Interviewer: The target is a metallophosphoesterase family protein from Acidobacteriota.

Target sequence: MKFLVISDIHANFEALRAVLAHAARKRRDAVLFLGDAVGYGASPNQVIERLRSFRTPVFAVRGNHDRVTLDPSQGAFFFNTNARRAAAWSSEVLTAPNRRYLERLEPGPRVVADQVAICHGSPADEDEYLFTEAEAAAAMERAPARVTFFGHSHVPCLFEMSPNRGGVVGVLLRGSRLVMDLDPARTYLINPGSVGQPRDRDPRAAYALYDTESGRLTLYRVPYDVEGARRRILAAGLPAVLGDRLLHGA

Starting binder sequence: MKIKGFDLDYDEKEAIFASDTGDVFITITLDEDGNYIMKSDYKPGVDEEEFKEFAERMLDIFKIFFKF

The predicted pose of the binder on its target:
């Protein structure tokens, strides 16, 4: 089974469009969406409408920005001022059908295929950040499948646990195209990175392809109209930093 | 302790981390001389060894974003 894995789109339609154009030449059976359709960006309706228009199955979980956009009192304690302003703006401009799409998103973790699961932050806690091997080791104990995809941190990475070696090994995933064949005897937590708001100093949109039969993971970094996305943020009256940081993958 | 709050400011070279209970906040800044400045605020009753381990992890994470 072949999955397109996308996460943390953050209302960046220019980035989503570039990812989907790049992926259009690649076979897939389904889409895995790891949450955060909205937040920060200025194209929440366009992103959600595109997510709703997939002709292949979409397996999705909610992210924290999706939840806070529906109800700003939910989890806003951990949001900075700019994140709160973007969530409030998105909540105001969402159409009723697109708001209902967000309302239907369920919390993770979610088992989606044989040995594949998805979540937003962590299989243990949908709002938890997993950055290092220490957090990943604890989260791995709660992983419902051998291969679990997560998002939230906006940093492409992989955590691997082998039955023959104690502990978890973490690897940052870098470059325009990275191919890895996963070991069927090992357990994985995999972050495909962010489509719409990369935070690893690479401004290119990140996504992954995963083939369950071969165990092949392919990570891509795709150039997109970053300045166009930035201009939409400024035109919406959102804080300029939310657009300016897209230029640097920040 | 889990990380549930994360705020990053590349211009100020600063990150803010919050624990899952909201009982621990850690701010790390990289100053002009290349020093890591850590400020912490935590409630009474937080285990000192657990806090120390959390703070060390937050510094390691900060270096992921601001390591050159």
């Amino acid at each position: 089974m072949k999955f397109l894995v996308i996460s943390d789109i953050h209302a960046n339609f220019e980035a989503l469009r570039a990812v989907l154009a790049h992926a259009a030449r690649k076979r897939r059976d389904a889409v895995l969406f790891l949450g955060d359709a909205v937040g920060y960006g200025a194209s929440p309706n366009q992103v959600i409408e595109r997510l709703r228009s997939f002709r292949t199955p979409v397996f999705a979980v909610r992210g924290n920005h999706d939840r806070v956009t529906l109800d700003p009192s939910q989890g806003a304690f951990f949001f900075n001022t700019n994140a709160r302003r973007a969530a409030a703006w998105s909540s105001e401009v969402l159409t009723a059908p697109n708001r209902r799409y967000l309302e239907r998103l369920e919390p993770g973790p979610r088992v989606v295929a044989d040995q594949v699961a998805i979540c937003h932050g962590s299989p243990a806690d949908e709002d938890e950040y997993l950055f290092t091997e220490a957090e990943a080791a604890a989260a791995m104990e709660r992983a419902p499948a051998r291969v679990t995809f997560f998002g939230h941190s906006h940093v492409p990475c992989l955590f691997e646990m082998s039955p023959n070696r104690g502990g978890v090994v973490g690897v940052l995933l870098r470059g325009s195209r990275l191919v890895m064949d996963l070991d069927p005897a090992r357990t994985y937590l995999i972050n495909p990175g962010s489509v719409g708001q990369p935070r690893d100093r690479d401004p290119r949109a990140a996504y992954a392809l995963y083939d369950t039969e071969s165990g092949r993971l392919t990570l891509y970094r795709v150039p997109y109209d970053v300045e166009g996305a930035r201009r939409r943020i400024l035109a919406a009256g959102l804080p300029a930093v939310l657009g300016d940081r897209l230029l640097h993958g920040a | 302790m889990k990380i549930k709050g994360f705020d990053l400011d590349y211009d100020e070279k600063e990150a803010i981390f919050a624990s899952d209970t909201g009982d621990v906040f850690i701010t790390i800044t990289l100053d002009e001389d290349g020093n890591y400045i850590m400020k912490s605020d935590y409630k009474p009753g937080v285990d000192e060894e657990e806090f120390k381990e959390f703070a060390e992890r937050m510094l390691d994470i900060f270096k992921i974003f601001f390591k050159f």

Designer: All structures and binding outcomes here are computed predictions, not measurements.

Interviewer: Do the binder mutations F6A and Y10M make association with the target less stable?

Designer: Yes, it is predicted to be far less stable. In the starting binder, F6 rests against target Y129 and F131, while Y10 hydrogen-bonds to the backbone of target R199 and contacts R201 and A250. The mutant loses both rings and the hydroxyl, and either position could be responsible. It has no reliable pose, so its new contacts are unknown.

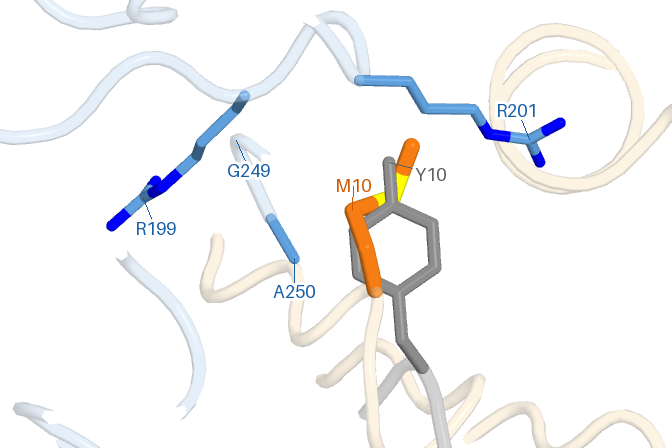
Y10M is shown near target R199, R201 and A250, with the old side chain gray, the new one orange and target residues blue. These views use one predicted model apiece and draw its polar contacts as dashes; the text goes by what most predictions agree on, which may be fewer bonds.

Interviewer: Consider F25L with R57N. Does the pair raise, lower or preserve binding?

Designer: It lowers predicted binding. Binder F25, on the third strand, lies against target F77, and R57, on the binder's helix, forms a salt bridge with target E135. The mutant's placement is uncertain, but neutral asparagine cannot keep that charge pair, which may explain the drop.

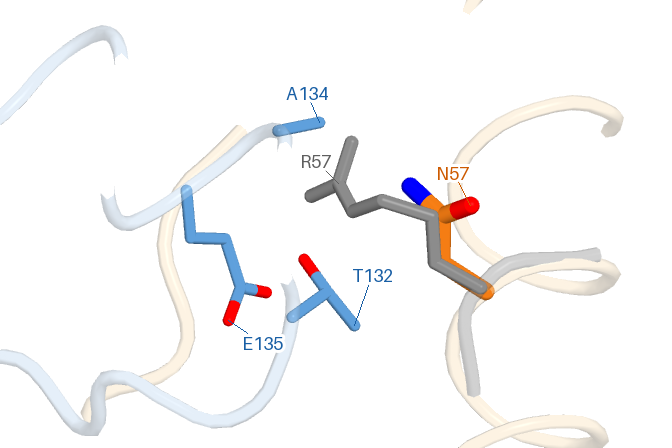
R57N is shown with target T132, A134 and E135.

Interviewer: How would I3K and F65L change the binder's engagement with the target?

Designer: They are expected to weaken it greatly. Binder I3 makes a backbone hydrogen bond with target Y129 and nestles against Y129 and F131. Binder F65 meets target F131, V155 and R199. Without a dependable pose, I can only infer that a charge at 3 and a smaller side chain at 65 suit this largely nonpolar patch poorly.

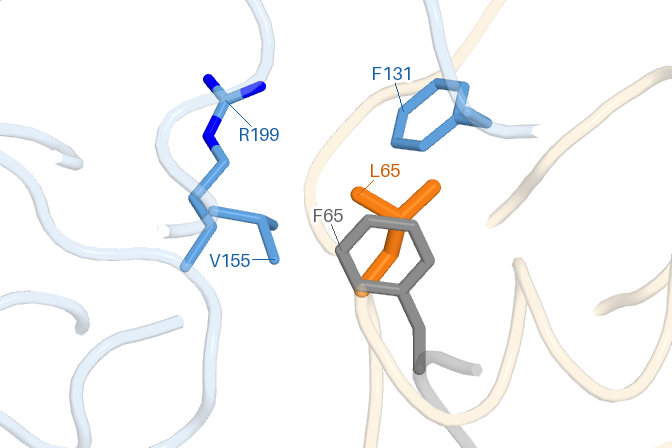
F65L is shown with target F131, V155 and R199.

Interviewer: Were the binder to carry G22N and F65G, how would it fare against the working design?

Designer: Likely far worse, and no clear binding arrangement emerges. Binder G22, in a loop, only grazes target F77. Glycine at 65 removes a well-packed ring and may also loosen the helix. That seems the likelier cause, though the two mutations are not separated.

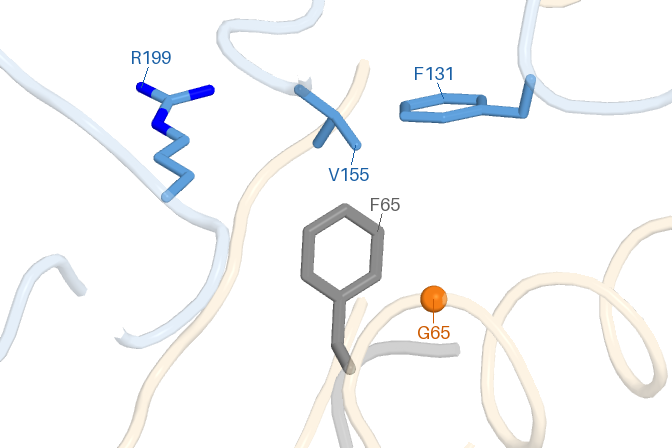
F65G, laid onto the earlier design's pose, is shown with target F131, V155 and R199.

Interviewer: Predict the effect of K4V and S19K on complex formation.

Designer: It is predicted to be disfavoured. K4, on the binder's first strand, forms a salt bridge with target D125 and contacts F78 and D127, whereas binder S19 just brushes F78. The new contacts are unresolved, but valine cannot pair with the acidic loop, and a lysine at 19 apparently does not compensate.

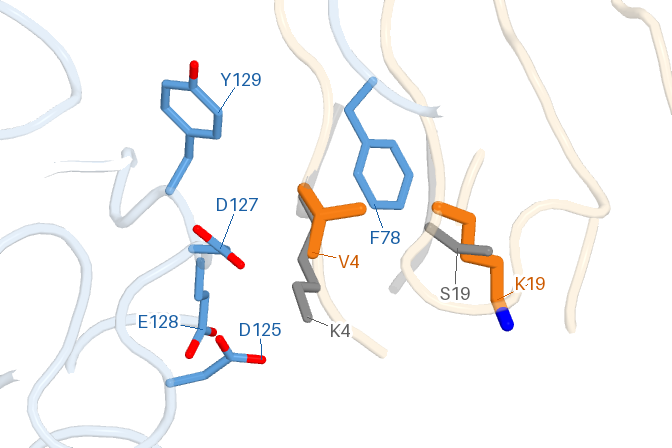
K4V and S19K are shown with target F78, D125, D127, E128 and Y129.

Interviewer: Do G5M and A18V make the association less stable?

Designer: Yes, much less stable in the prediction. Binder G5 skims target F78 and Y129, and A18, on the binder's second strand, sits against F78. Both mutations add bulk, so crowding around that ring is plausible, although there is no trustworthy pose to show it.

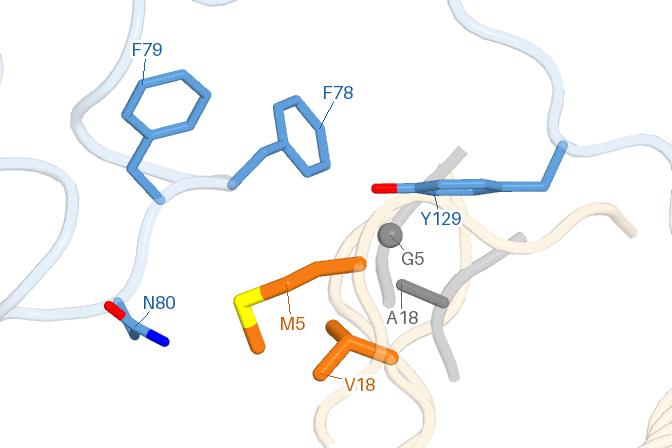
G5M and A18V are shown with target F78, F79, N80 and Y129.

Interviewer: Take F25R with K52S. Is binding raised, lowered or preserved?

Designer: Predicted binding is preserved, and the starting sequence remains the working design. Binder F25 leans on target F77, while R25 finds no lasting partner. Helix position 52 makes no steady target contact before or after. The ring at 25 therefore appears dispensable.

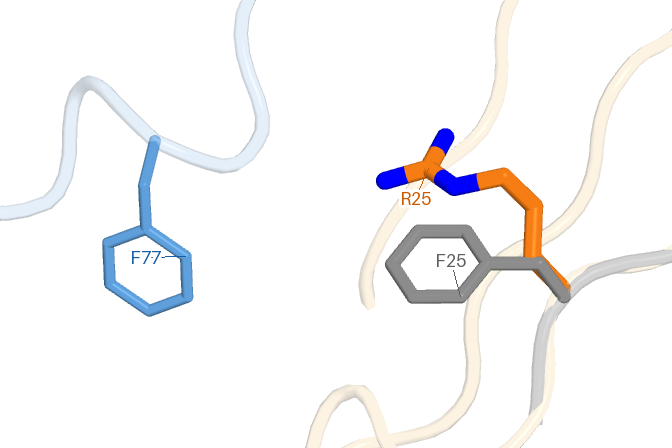
F25R is shown with target F77.

Interviewer: How would F6Y and R57F change engagement?

Designer: They sharply weaken modelled engagement and leave the binder's position uncertain. Tyrosine adds a hydroxyl where binder F6 meets target Y129 and F131, and phenylalanine at 57 cannot form the salt bridge to target E135. Burying a polar group, losing the charge pair, or both could be costly.

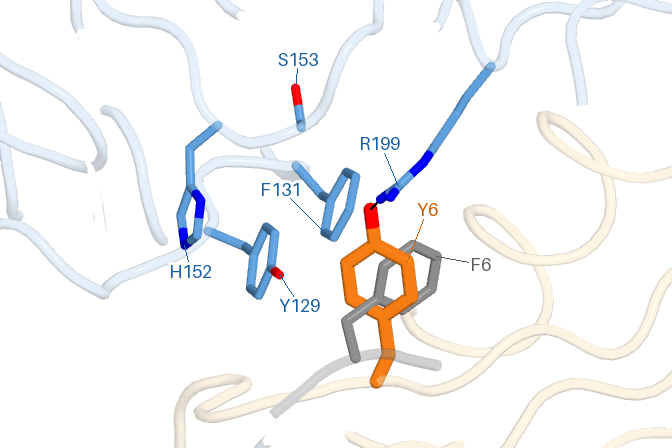
F6Y is shown with target Y129, F131, H152, S153 and R199.

Interviewer: With D7N and F65D, how would the binder compare with the working design?

Designer: It would likely fare far worse. Binder D7 hydrogen-bonds to target N80, which asparagine could in principle still do. Aspartate at 65 puts a short, charged group in place of the ring against target F131, V155 and R199. I suspect the lost nonpolar packing, but the mutant gives no reliable geometry.

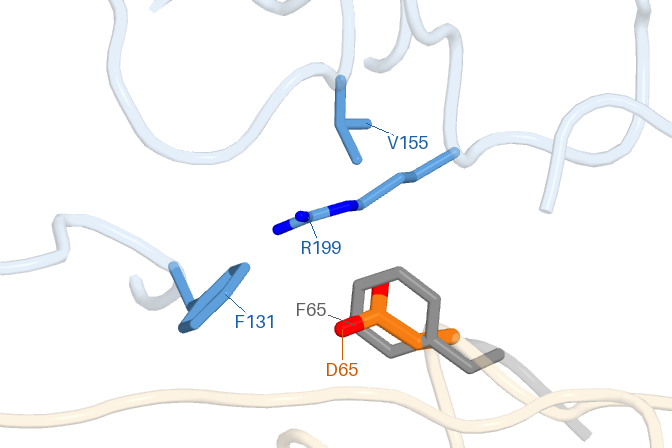
F65D is shown with target F131, V155 and R199.

Interviewer: What do you predict for complex formation with F6M and D33E?

Designer: It is predicted to be disfavoured, with no settled pose. Binder D33 lies in a loop without a steady target contact, so suspicion falls on position 6. Methionine is hydrophobic, but its flexible chain may fit target Y129 and F131 less well than a flat ring.

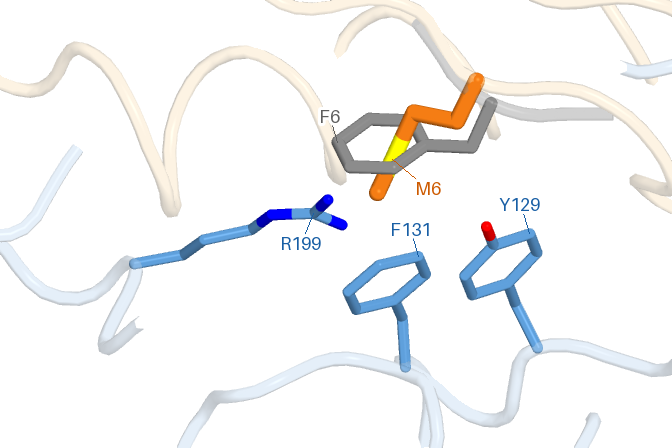
F6M is shown with target Y129, F131 and R199.

Interviewer: Does F6M paired with F65L make the association less stable?

Designer: Yes, computed stability falls. Both original binder rings contact target F131, and nonpolar replacements seem insufficient, though where they sit is unclear. The drop is smaller than when F65L comes with I3K, hinting that the lysine contributes to that earlier loss.

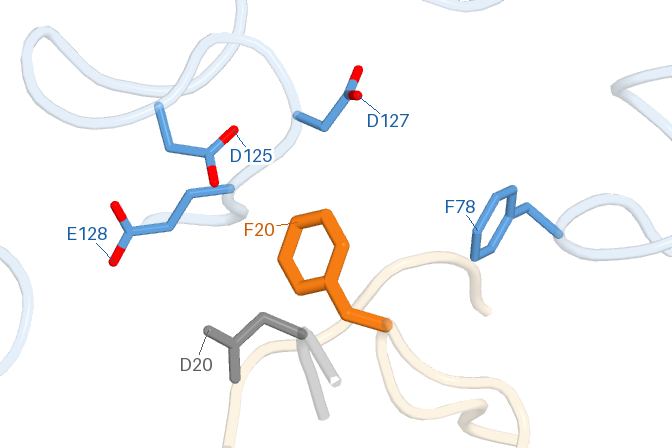
D20F is shown with target F78, D125, D127 and E128.

Interviewer: Consider D20F with F66Y. Do they raise, lower or preserve binding?

Designer: They lower predicted binding greatly. Binder D20, in a loop, hardly reaches target F78, and F66, on the binder's helix, only grazes target R201. These faint contacts do not explain the result, and the mutant cannot be placed reliably.

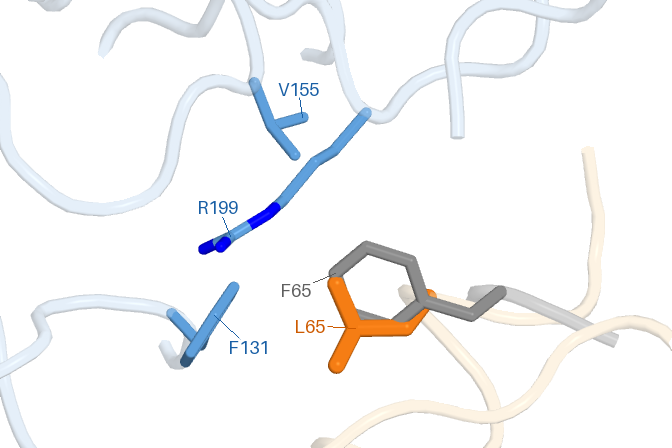
F65L is shown with target F131, V155 and R199.

Interviewer: How would I3M and A18I change engagement?

Designer: They are predicted to weaken it. Binder I3 lies against target Y129 and F131, and binder A18 against target F78. The new arrangement is uncertain, but both mutants that enlarge position 18 lose ground, consistent with limited room there. Methionine at 3 may also contribute.

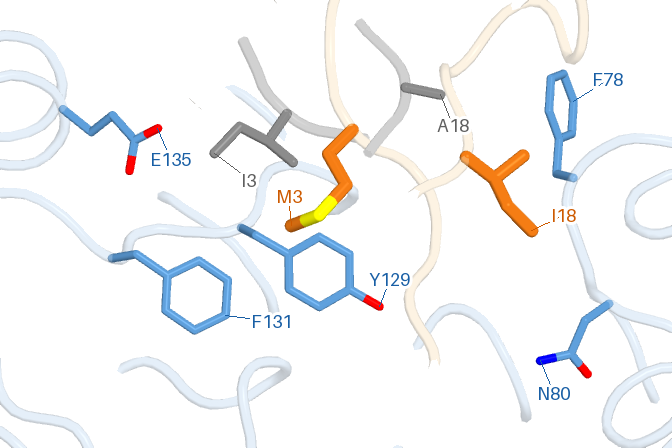
I3M and A18I are shown with target F78, N80, Y129, F131 and E135.

Interviewer: Were the binder to carry G22L and I64M, how would it fare?

Designer: Likely better, and this mutant becomes the working design. Where binder G22 only brushes target F77, leucine packs against both F77 and F78. Binder I64 lightly touches target F131, and methionine lightly touches F131 and L172. Binder Y10 also gains a hydrogen bond to target R201. Covering the two rings may help, but neither mutation is tested alone.

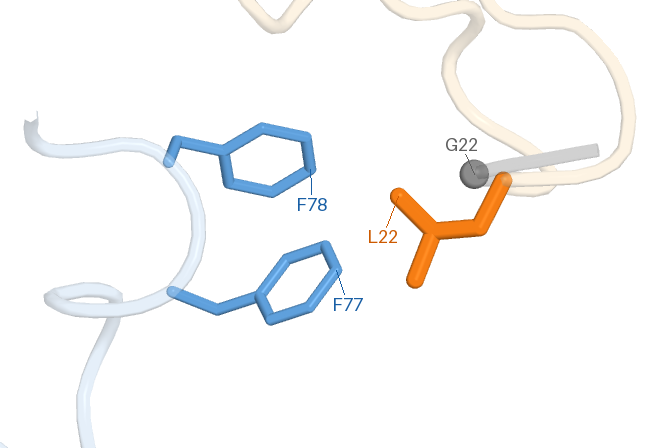
G22L is shown with target F77 and F78.

Interviewer: Predict the effect of adding F25K and I61V on complex formation.

Designer: It is predicted to be favoured, so both are kept. Binder K25 contacts target F77 as phenylalanine does, perhaps through its hydrocarbon stem. On the helix, the smaller V61 keeps target F131 but gives up T132. Binder D23 gains packing against target F77, and binder I3 picks up packing against F131, a contact also seen at the start. Meanwhile, binder Y10 loses target A250, and binder L22 no longer packs against F77 or F78. The interface seems to resettle, and no single contact explains the gain.

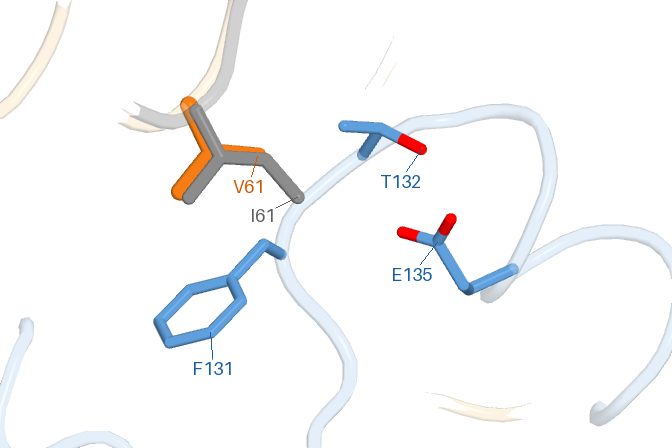
I61V is shown with target F131, T132 and E135.

Interviewer: Which design is best overall?

Designer: The one carrying G22L, F25K, I61V and I64M. It is predicted to bind far better than the start, with a confidently modelled interface.

Final sequence: MKIKGFDLDYDEKEAIFASDTLDVKITITLDEDGNYIMKSDYKPGVDEEEFKEFAERMLDVFKMFFKF

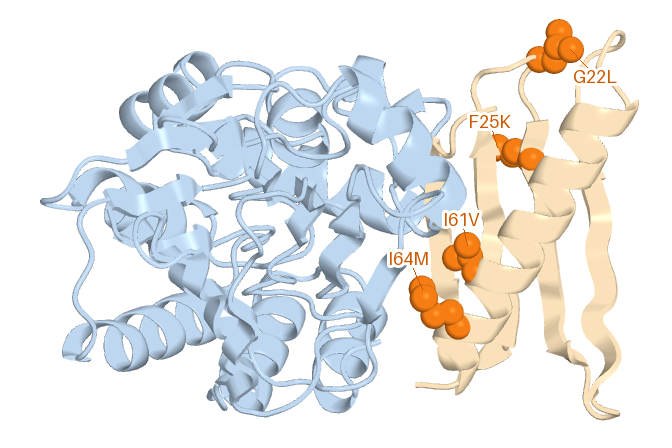
The final complex is shown with the target pale blue, the binder pale orange and side chains that differ from the start as orange spheres.

Interviewer: What does this target want from a binder?

Designer: The predictions favour nonpolar packing around target Y129, F131 and V155, supplied by binder I3, V61 and the phenylalanines at 6 and 65. Polar contacts surround that patch: binder K2 and K4 pair with target D125, binder R57 pairs with target E135, and binder D7 and Y10 hydrogen-bond to target N80 and R201, respectively. Near target F77 and F78, the favoured binder keeps a small alanine at 18 and accepts leucine at 22 and lysine at 25.

The predictions argue against replacing the rings at 6 and 65, putting a charge at 3, adding bulk at 5 and 18, or removing the positive charges at 4 and 57. Because the mutations come in pairs, each of these single-position preferences is an inference.